# A nanobody interface on an Xcc1710-like domain

The nanobody covers a patch of β-strand, with an adjoining loop and helix, on the Xcc1710-like domain-containing protein from Pseudomonadota. This surface offers hydrophobic side chains, accessible backbone and an acidic side chain. All structures and effects on binding described here are computed predictions, not measurements.

Target sequence: MKLQPDKFDVQTISGYGPGWIGLDGEKITTSLVVGSRGQRFDWECARYSELSAAHFARLVDSGPELVLFGSGDRLRFPQPAWLQALVERRIGIETMDTAAACRTYNILAGEGRHVVAALLLESP

Starting nanobody: EVQLVESGGGVVQPGRSLRLSCAASGFAFKYFYMHWVRQAPGKGLEWIGNISVLRRLQYNPSLKSLVTISRDDSTNTLYLQMNSLRAEDTAIYYCARGYGGVLNPDDLNFDYWGKGTLVTVSS

Structure prediction before any mutation:
């Protein structure tokens, strides 16, 4: 008898540290979007000051109930002007540092919730 | 239409406790940061604290020992518990909706506010 666990039901972060995030055995060193329904793409920002409404608008396409914003090595809240797409779609946002966002994402994804984590990794 | 309605204000003796409520409607309450702010007579706005979407709490350090914020997402209600009230706690108390916490209490950026409820602490 073979049981095949369906790892594709829940995408989880396998590790993290300064400047990197582990996903499916890959070490990722640029800002990352990861979602509990299989979303994964480069967020295309290297620092908080580069964020824009367009960056946050990319997070709504799959219709998550909640966005987790990992704001880098320290807590920084998004500007309200960046969040119009989330507001229009009635999608919540919770902000924390990136390490905490990785941990929180795994908990919520493991509970079966539809969440998208937008994880800032700032580069020098 | 977004509406925030505070209640529970009134006259209370020093040293007593009071619980304020904020009834929210017209939006998906559970997906927003909710804040309490007060304004004493003749004074500016003073941010009290907030509770996040995941129920994480942030308080004005000068008020942290005095207050507790909570939310009930099933009834769309925000609460402020105040203990050991003093005459200087006399103020209009407002609830407000936001998209994040507060890093600079002098720069409050909330998109909807309630009408406020008056709390008077007097002998």

Numbering is sequential along each chain rather than by an antibody scheme, and residues belong to the binder unless assigned to the target.

In the starting design, Y31 of CDR1 rests against target G92, while Y33 reaches target F77 and T95. In CDR2, S52, V53 and L54 converge on target E94. CDR3 places Y99 against target P80 and L83, and L103 against target F77. This design serves as the current lead until a variant improves on it.

## The target strand and neighbouring helix

The first trial, Y33P, replaces a tyrosine that lies against target F77 and hydrogen-bonds to the backbone of target T95. The substitution is predicted to be strongly deleterious. No reliable bound arrangement emerges, plausibly because proline supplies neither the aromatic ring nor the hydroxyl and also constrains the backbone.

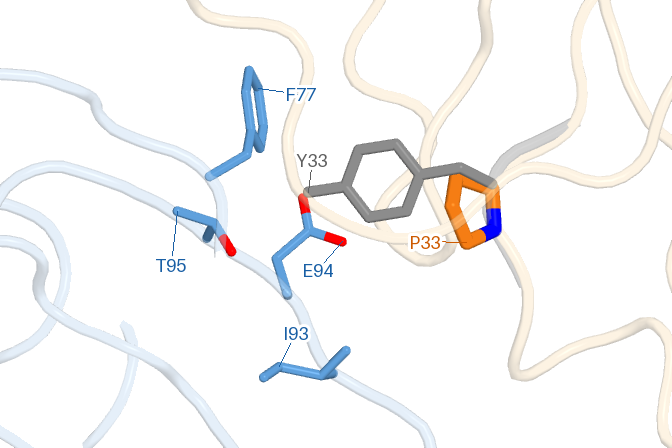
Y33P overlaid on the earlier pose near target F77, I93, E94 and T95, with the old side chain gray, the new one orange and target residues blue. Only one of the repeated predictions is pictured each time, with dashes for its possible hydrogen bonds; the text follows the consensus of the predictions, so the two can differ.

S52K exchanges the CDR2 serine that hydrogen-bonds to target E94 for lysine. The variant is expected to be a much weaker binder, and its position on the target is uncertain. Although lysine complements glutamate in charge, it is probably too long for a site where a short hydroxyl side chain already reaches its partner.

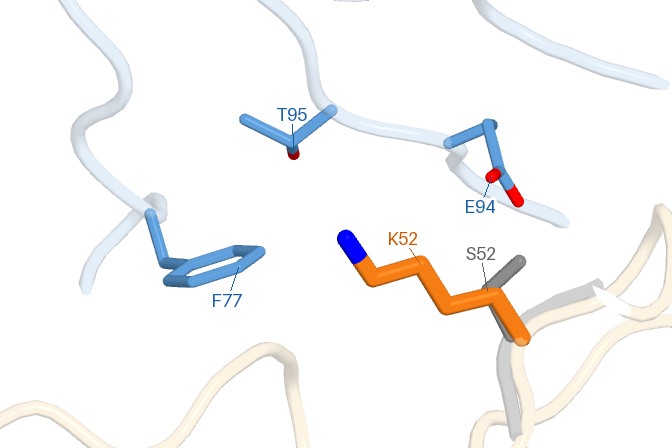
S52K overlaid on the earlier pose, with target F77, E94 and T95.

Y99F and N104D are made together in CDR3, where Y99 touches the helical target residues P80 and L83 and N104 has no persistent partner. The pair is predicted to be beneficial, and both substitutions enter the current lead. F99 keeps the tyrosine's contacts and adds target V87, while D104 remains unengaged. A ring without a hydroxyl may better suit this nonpolar patch, but the two effects cannot be separated.

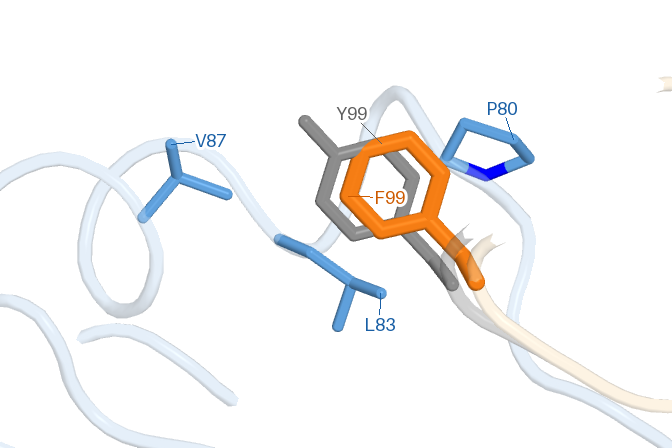
Y99F beside target P80, L83 and V87.

In the current lead, Y33 lies against target E94 as well as F77 and retains its bond to the target T95 backbone. Introducing Y33Q is predicted to be highly deleterious, leaving no well-defined complex. Glutamine can form hydrogen bonds, but it probably cannot reproduce the broad, rigid packing surface of the ring.

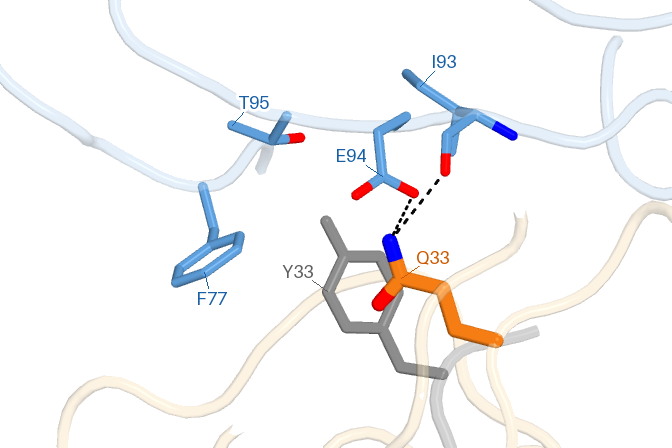
Y33Q with target F77, I93, E94 and T95.

The next trial combines S52H, at the serine bonded to target E94, with V102K, at a CDR3 valine that only grazes target F77. A far weaker binder is expected. The variant cannot be placed reliably; histidine may crowd the glutamate, although the new lysine could also be responsible.

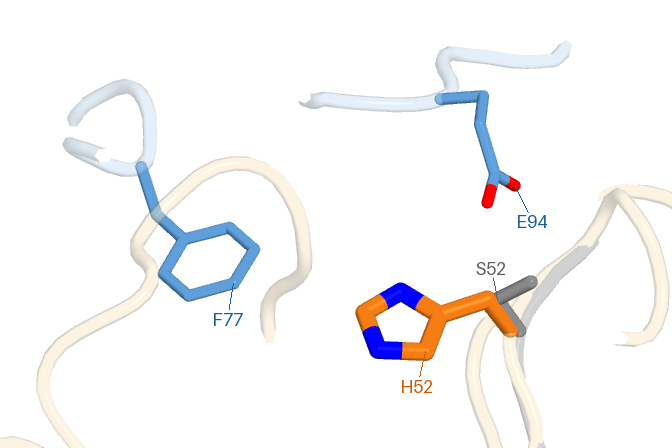
S52H overlaid on the earlier pose, near target F77 and E94.

## The flanking loops and the CDR2 patch

Y31N shortens a CDR1 side chain that now lies along target loop residues R90, I91 and G92. The substitution is predicted to be deleterious and is not retained. N31 touches the same residues and adds a hydrogen bond to the target R90 backbone, and Y33 gains one to target E94. However, L54 loses contact with target L108, and L103 with target L75. The lost hydrophobic packing may outweigh the added polar contacts.

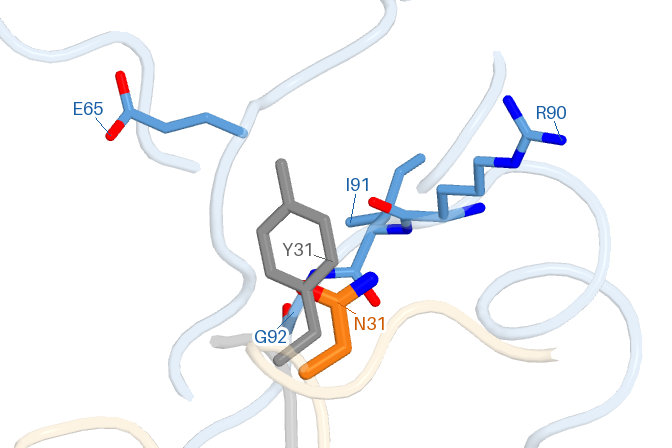
Y31N with target E65, R90, I91 and G92.

L54R and R56V together alter CDR2. L54 sits against target L66, E94 and L108 and bonds to that glutamate through its backbone, while R56 touches target M96. This variant is expected to be a much weaker binder, and no dependable complex is obtained. Placing a charge among leucines is probably costly, though removing R56 may also matter.

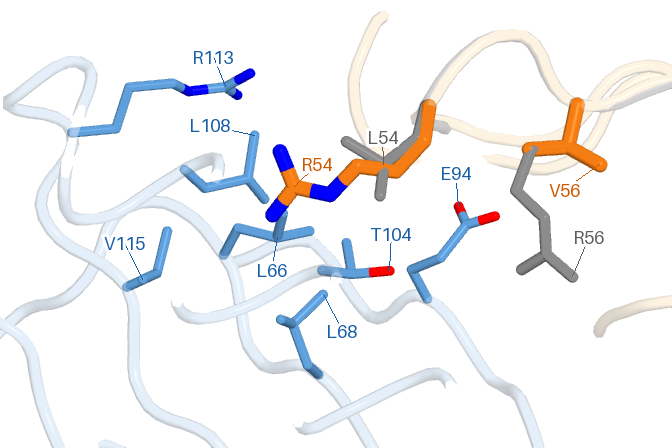
L54R and R56V overlaid on the earlier pose, with target residues including L66, E94, L108 and R113.

G101A adds a methyl group to a CDR3 glycine in marginal contact with target F77. The change is predicted to be strongly deleterious, with no clear binding orientation. So faint a contact does not explain the result; the loop may need a conformation or close fit that only glycine allows.

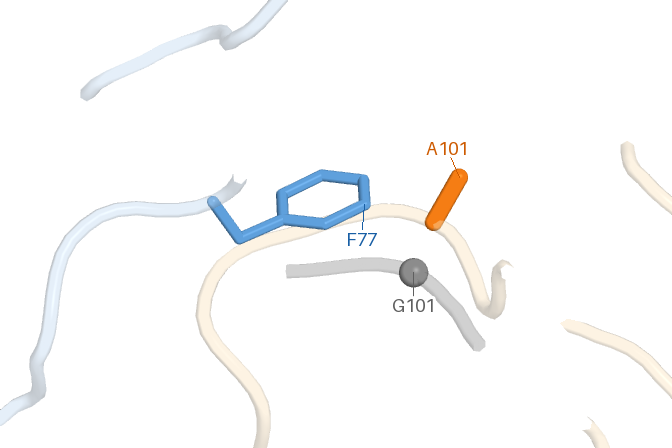
G101A beside target F77.

With Y31R, arginine replaces the tyrosine lying along target R90, I91 and G92. The variant is expected to be a stronger binder and becomes the current lead. R31 hydrogen-bonds to the backbones of target E65 and R90 and rests against target E65 and G92. Its length and its hydrogen-bond donors probably let it span a gap that asparagine cannot.

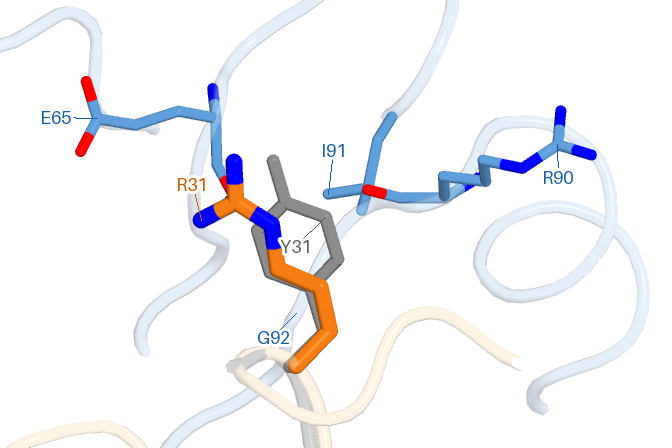
Y31R among target E65, R90, I91 and G92.

## The margins of CDR3 and CDR1

P105K replaces a CDR3 proline that has no sustained contact with the target. The substitution is predicted to be neutral, so the current lead keeps proline. Lysine likewise finds no lasting partner, which may explain why such different side chains are about equivalent here.

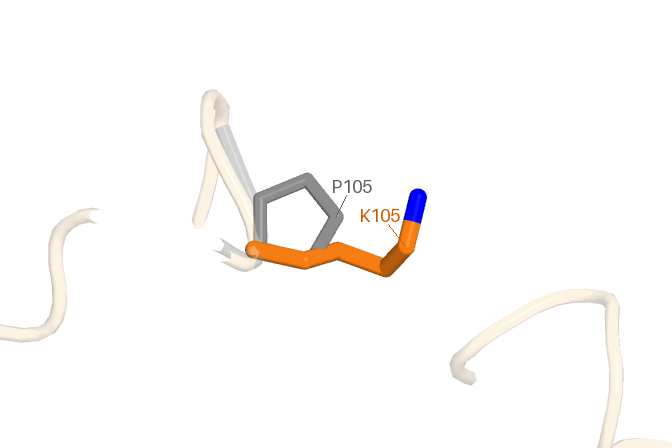
P105K, with no target residue near enough to draw.

A28Y enlarges a CDR1 alanine that touches target R90, and the accompanying G101V enlarges the glycine that brushes target F77. Together they are predicted to be severely deleterious, and the bound arrangement is unresolved. Given the result for G101A, valine alone could account for this, so the effect of Y28 remains unknown.

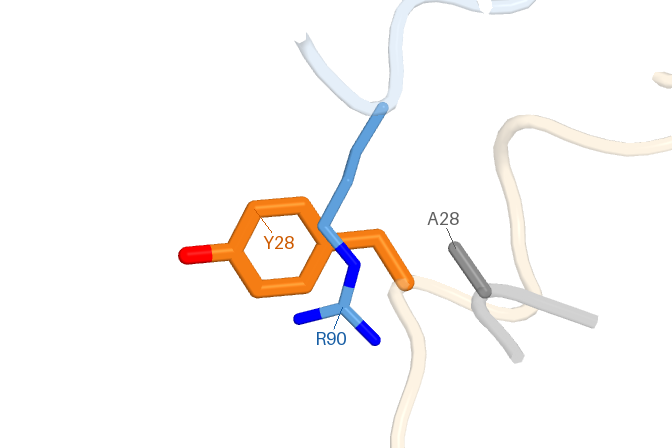
A28Y beside target R90.

## The central strand contacts

Y33S puts a small hydroxyl side chain in place of the tyrosine that meets target F77, E94 and the T95 backbone. A much weaker binder is expected, with no trustworthy placement. Serine probably holds its hydroxyl too far from the strand and leaves the ring's space empty.

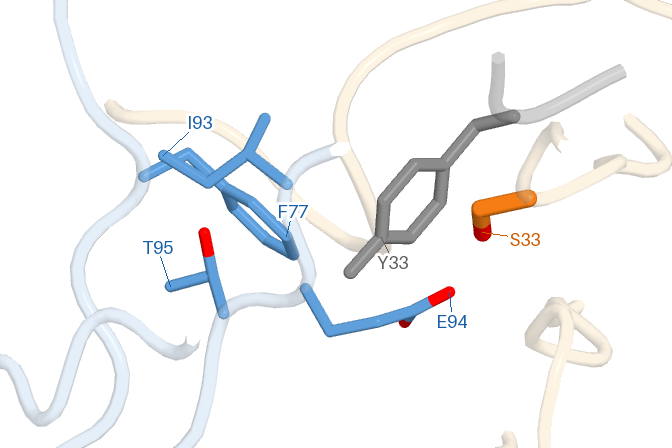
Y33S with target F77, I93, E94 and T95.

In S52L, leucine takes the place of the serine bonded to target E94. This is predicted to be highly deleterious, and the new contacts cannot be assigned. Leucine cannot make the side-chain bond and, like lysine and histidine, is larger than serine, suggesting that the site needs a compact donor.

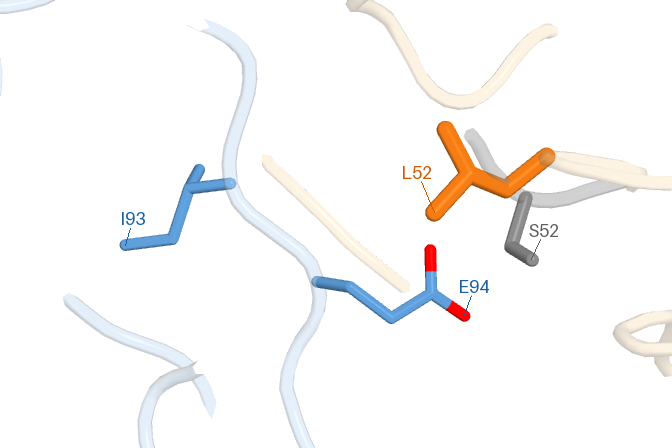
S52L overlaid on the earlier pose, near target I93 and E94.

Y33W offers a larger aromatic group where tyrosine contacts target F77 and E94 and bonds to the target T95 backbone. The variant is expected to be a far weaker binder and yields no convincing complex. Aromatic character alone thus seems insufficient: none of the replacements matches both the shape of tyrosine and the position of its hydroxyl.

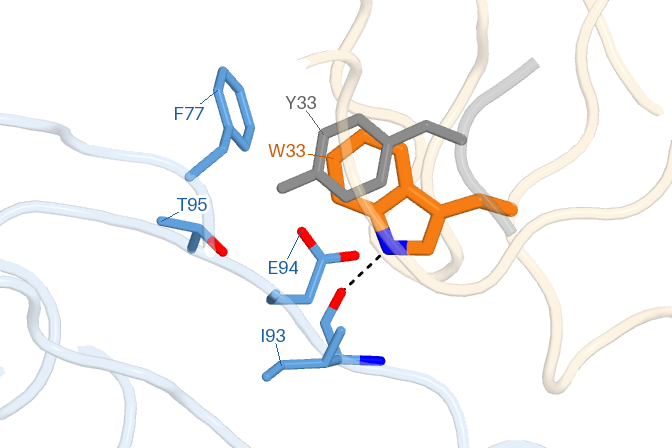
Y33W with target F77, I93, E94 and T95.

V53N is paired with L103M. V53 touches target L66 and bonds through its backbone to target E94, while L103 lies against target L75 and F77. The combination is predicted to be strongly deleterious, leaving the binding mode undetermined. Asparagine may be too polar beside leucine, or flexible methionine may fit the target loop less well; the trial does not distinguish these explanations.

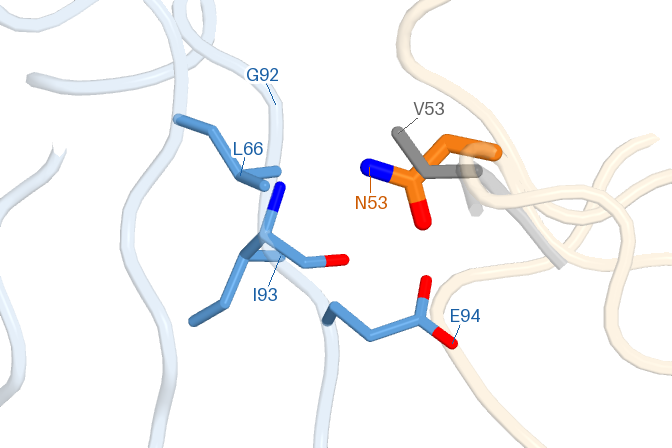
V53N overlaid on the earlier pose, with target L66, G92, I93 and E94.

## The CDR1 loop

F29I changes a CDR1 phenylalanine that makes no stable contact with the target. The substitution is predicted to be beneficial and joins the current lead. I29 makes no stable contact either, but R31 now lies against target R90 while losing its bond to the target E65 backbone and its contact with target G92. R56 also leaves target M96. These shifts do not readily explain the gain, which may reflect a change in how CDR1 is supported.

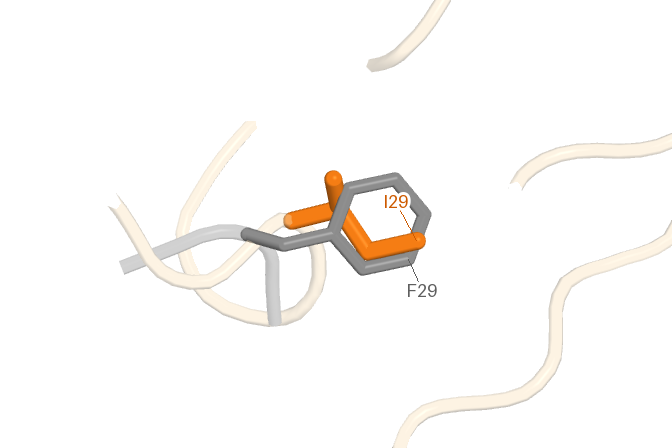
F29I, with no target residue close enough to show.

## The interface as a whole

The best design carries F29I, Y31R, Y99F and N104D. It is expected to be a much stronger binder than the starting nanobody, and its interface is modelled with confidence.

Final nanobody: EVQLVESGGGVVQPGRSLRLSCAASGFAIKRFYMHWVRQAPGKGLEWIGNISVLRRLQYNPSLKSLVTISRDDSTNTLYLQMNSLRAEDTAIYYCARGFGGVLDPDDLNFDYWGKGTLVTVSS

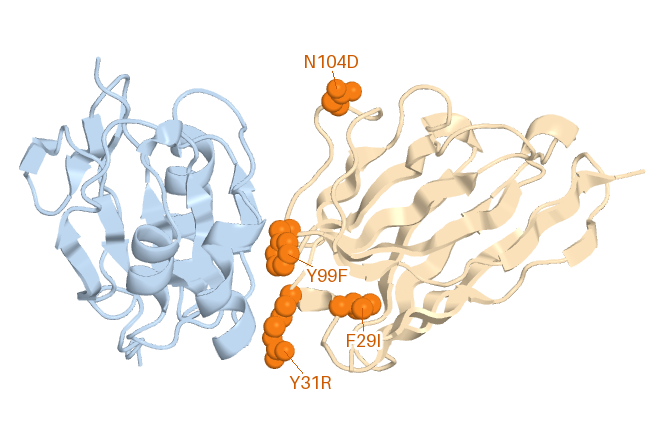
The final complex, with the target pale blue, the binder pale orange and side chains that differ from the start as orange spheres.

The predictions favor a binder built around target E94 and T95. Tyrosine at position 33 links target F77 to this strand, while a small serine at 52 and the backbones of V53 and L54 hydrogen-bond to target E94. In the final model, R56 adds a salt bridge to the same glutamate.

Around this core, the favored design has hydrophobic side chains: L54 against target L66 and L108, F99 against target P80, L83 and V87, and L103 against target L75 and F77, although these positions were varied only in paired substitutions. In CDR1, the predictions prefer arginine at 31, reaching the target R90 backbone, and isoleucine over phenylalanine at 29. They argue against replacing Y33 or enlarging S52 or G101 and, less conclusively, against polar or charged side chains at 53 and 54.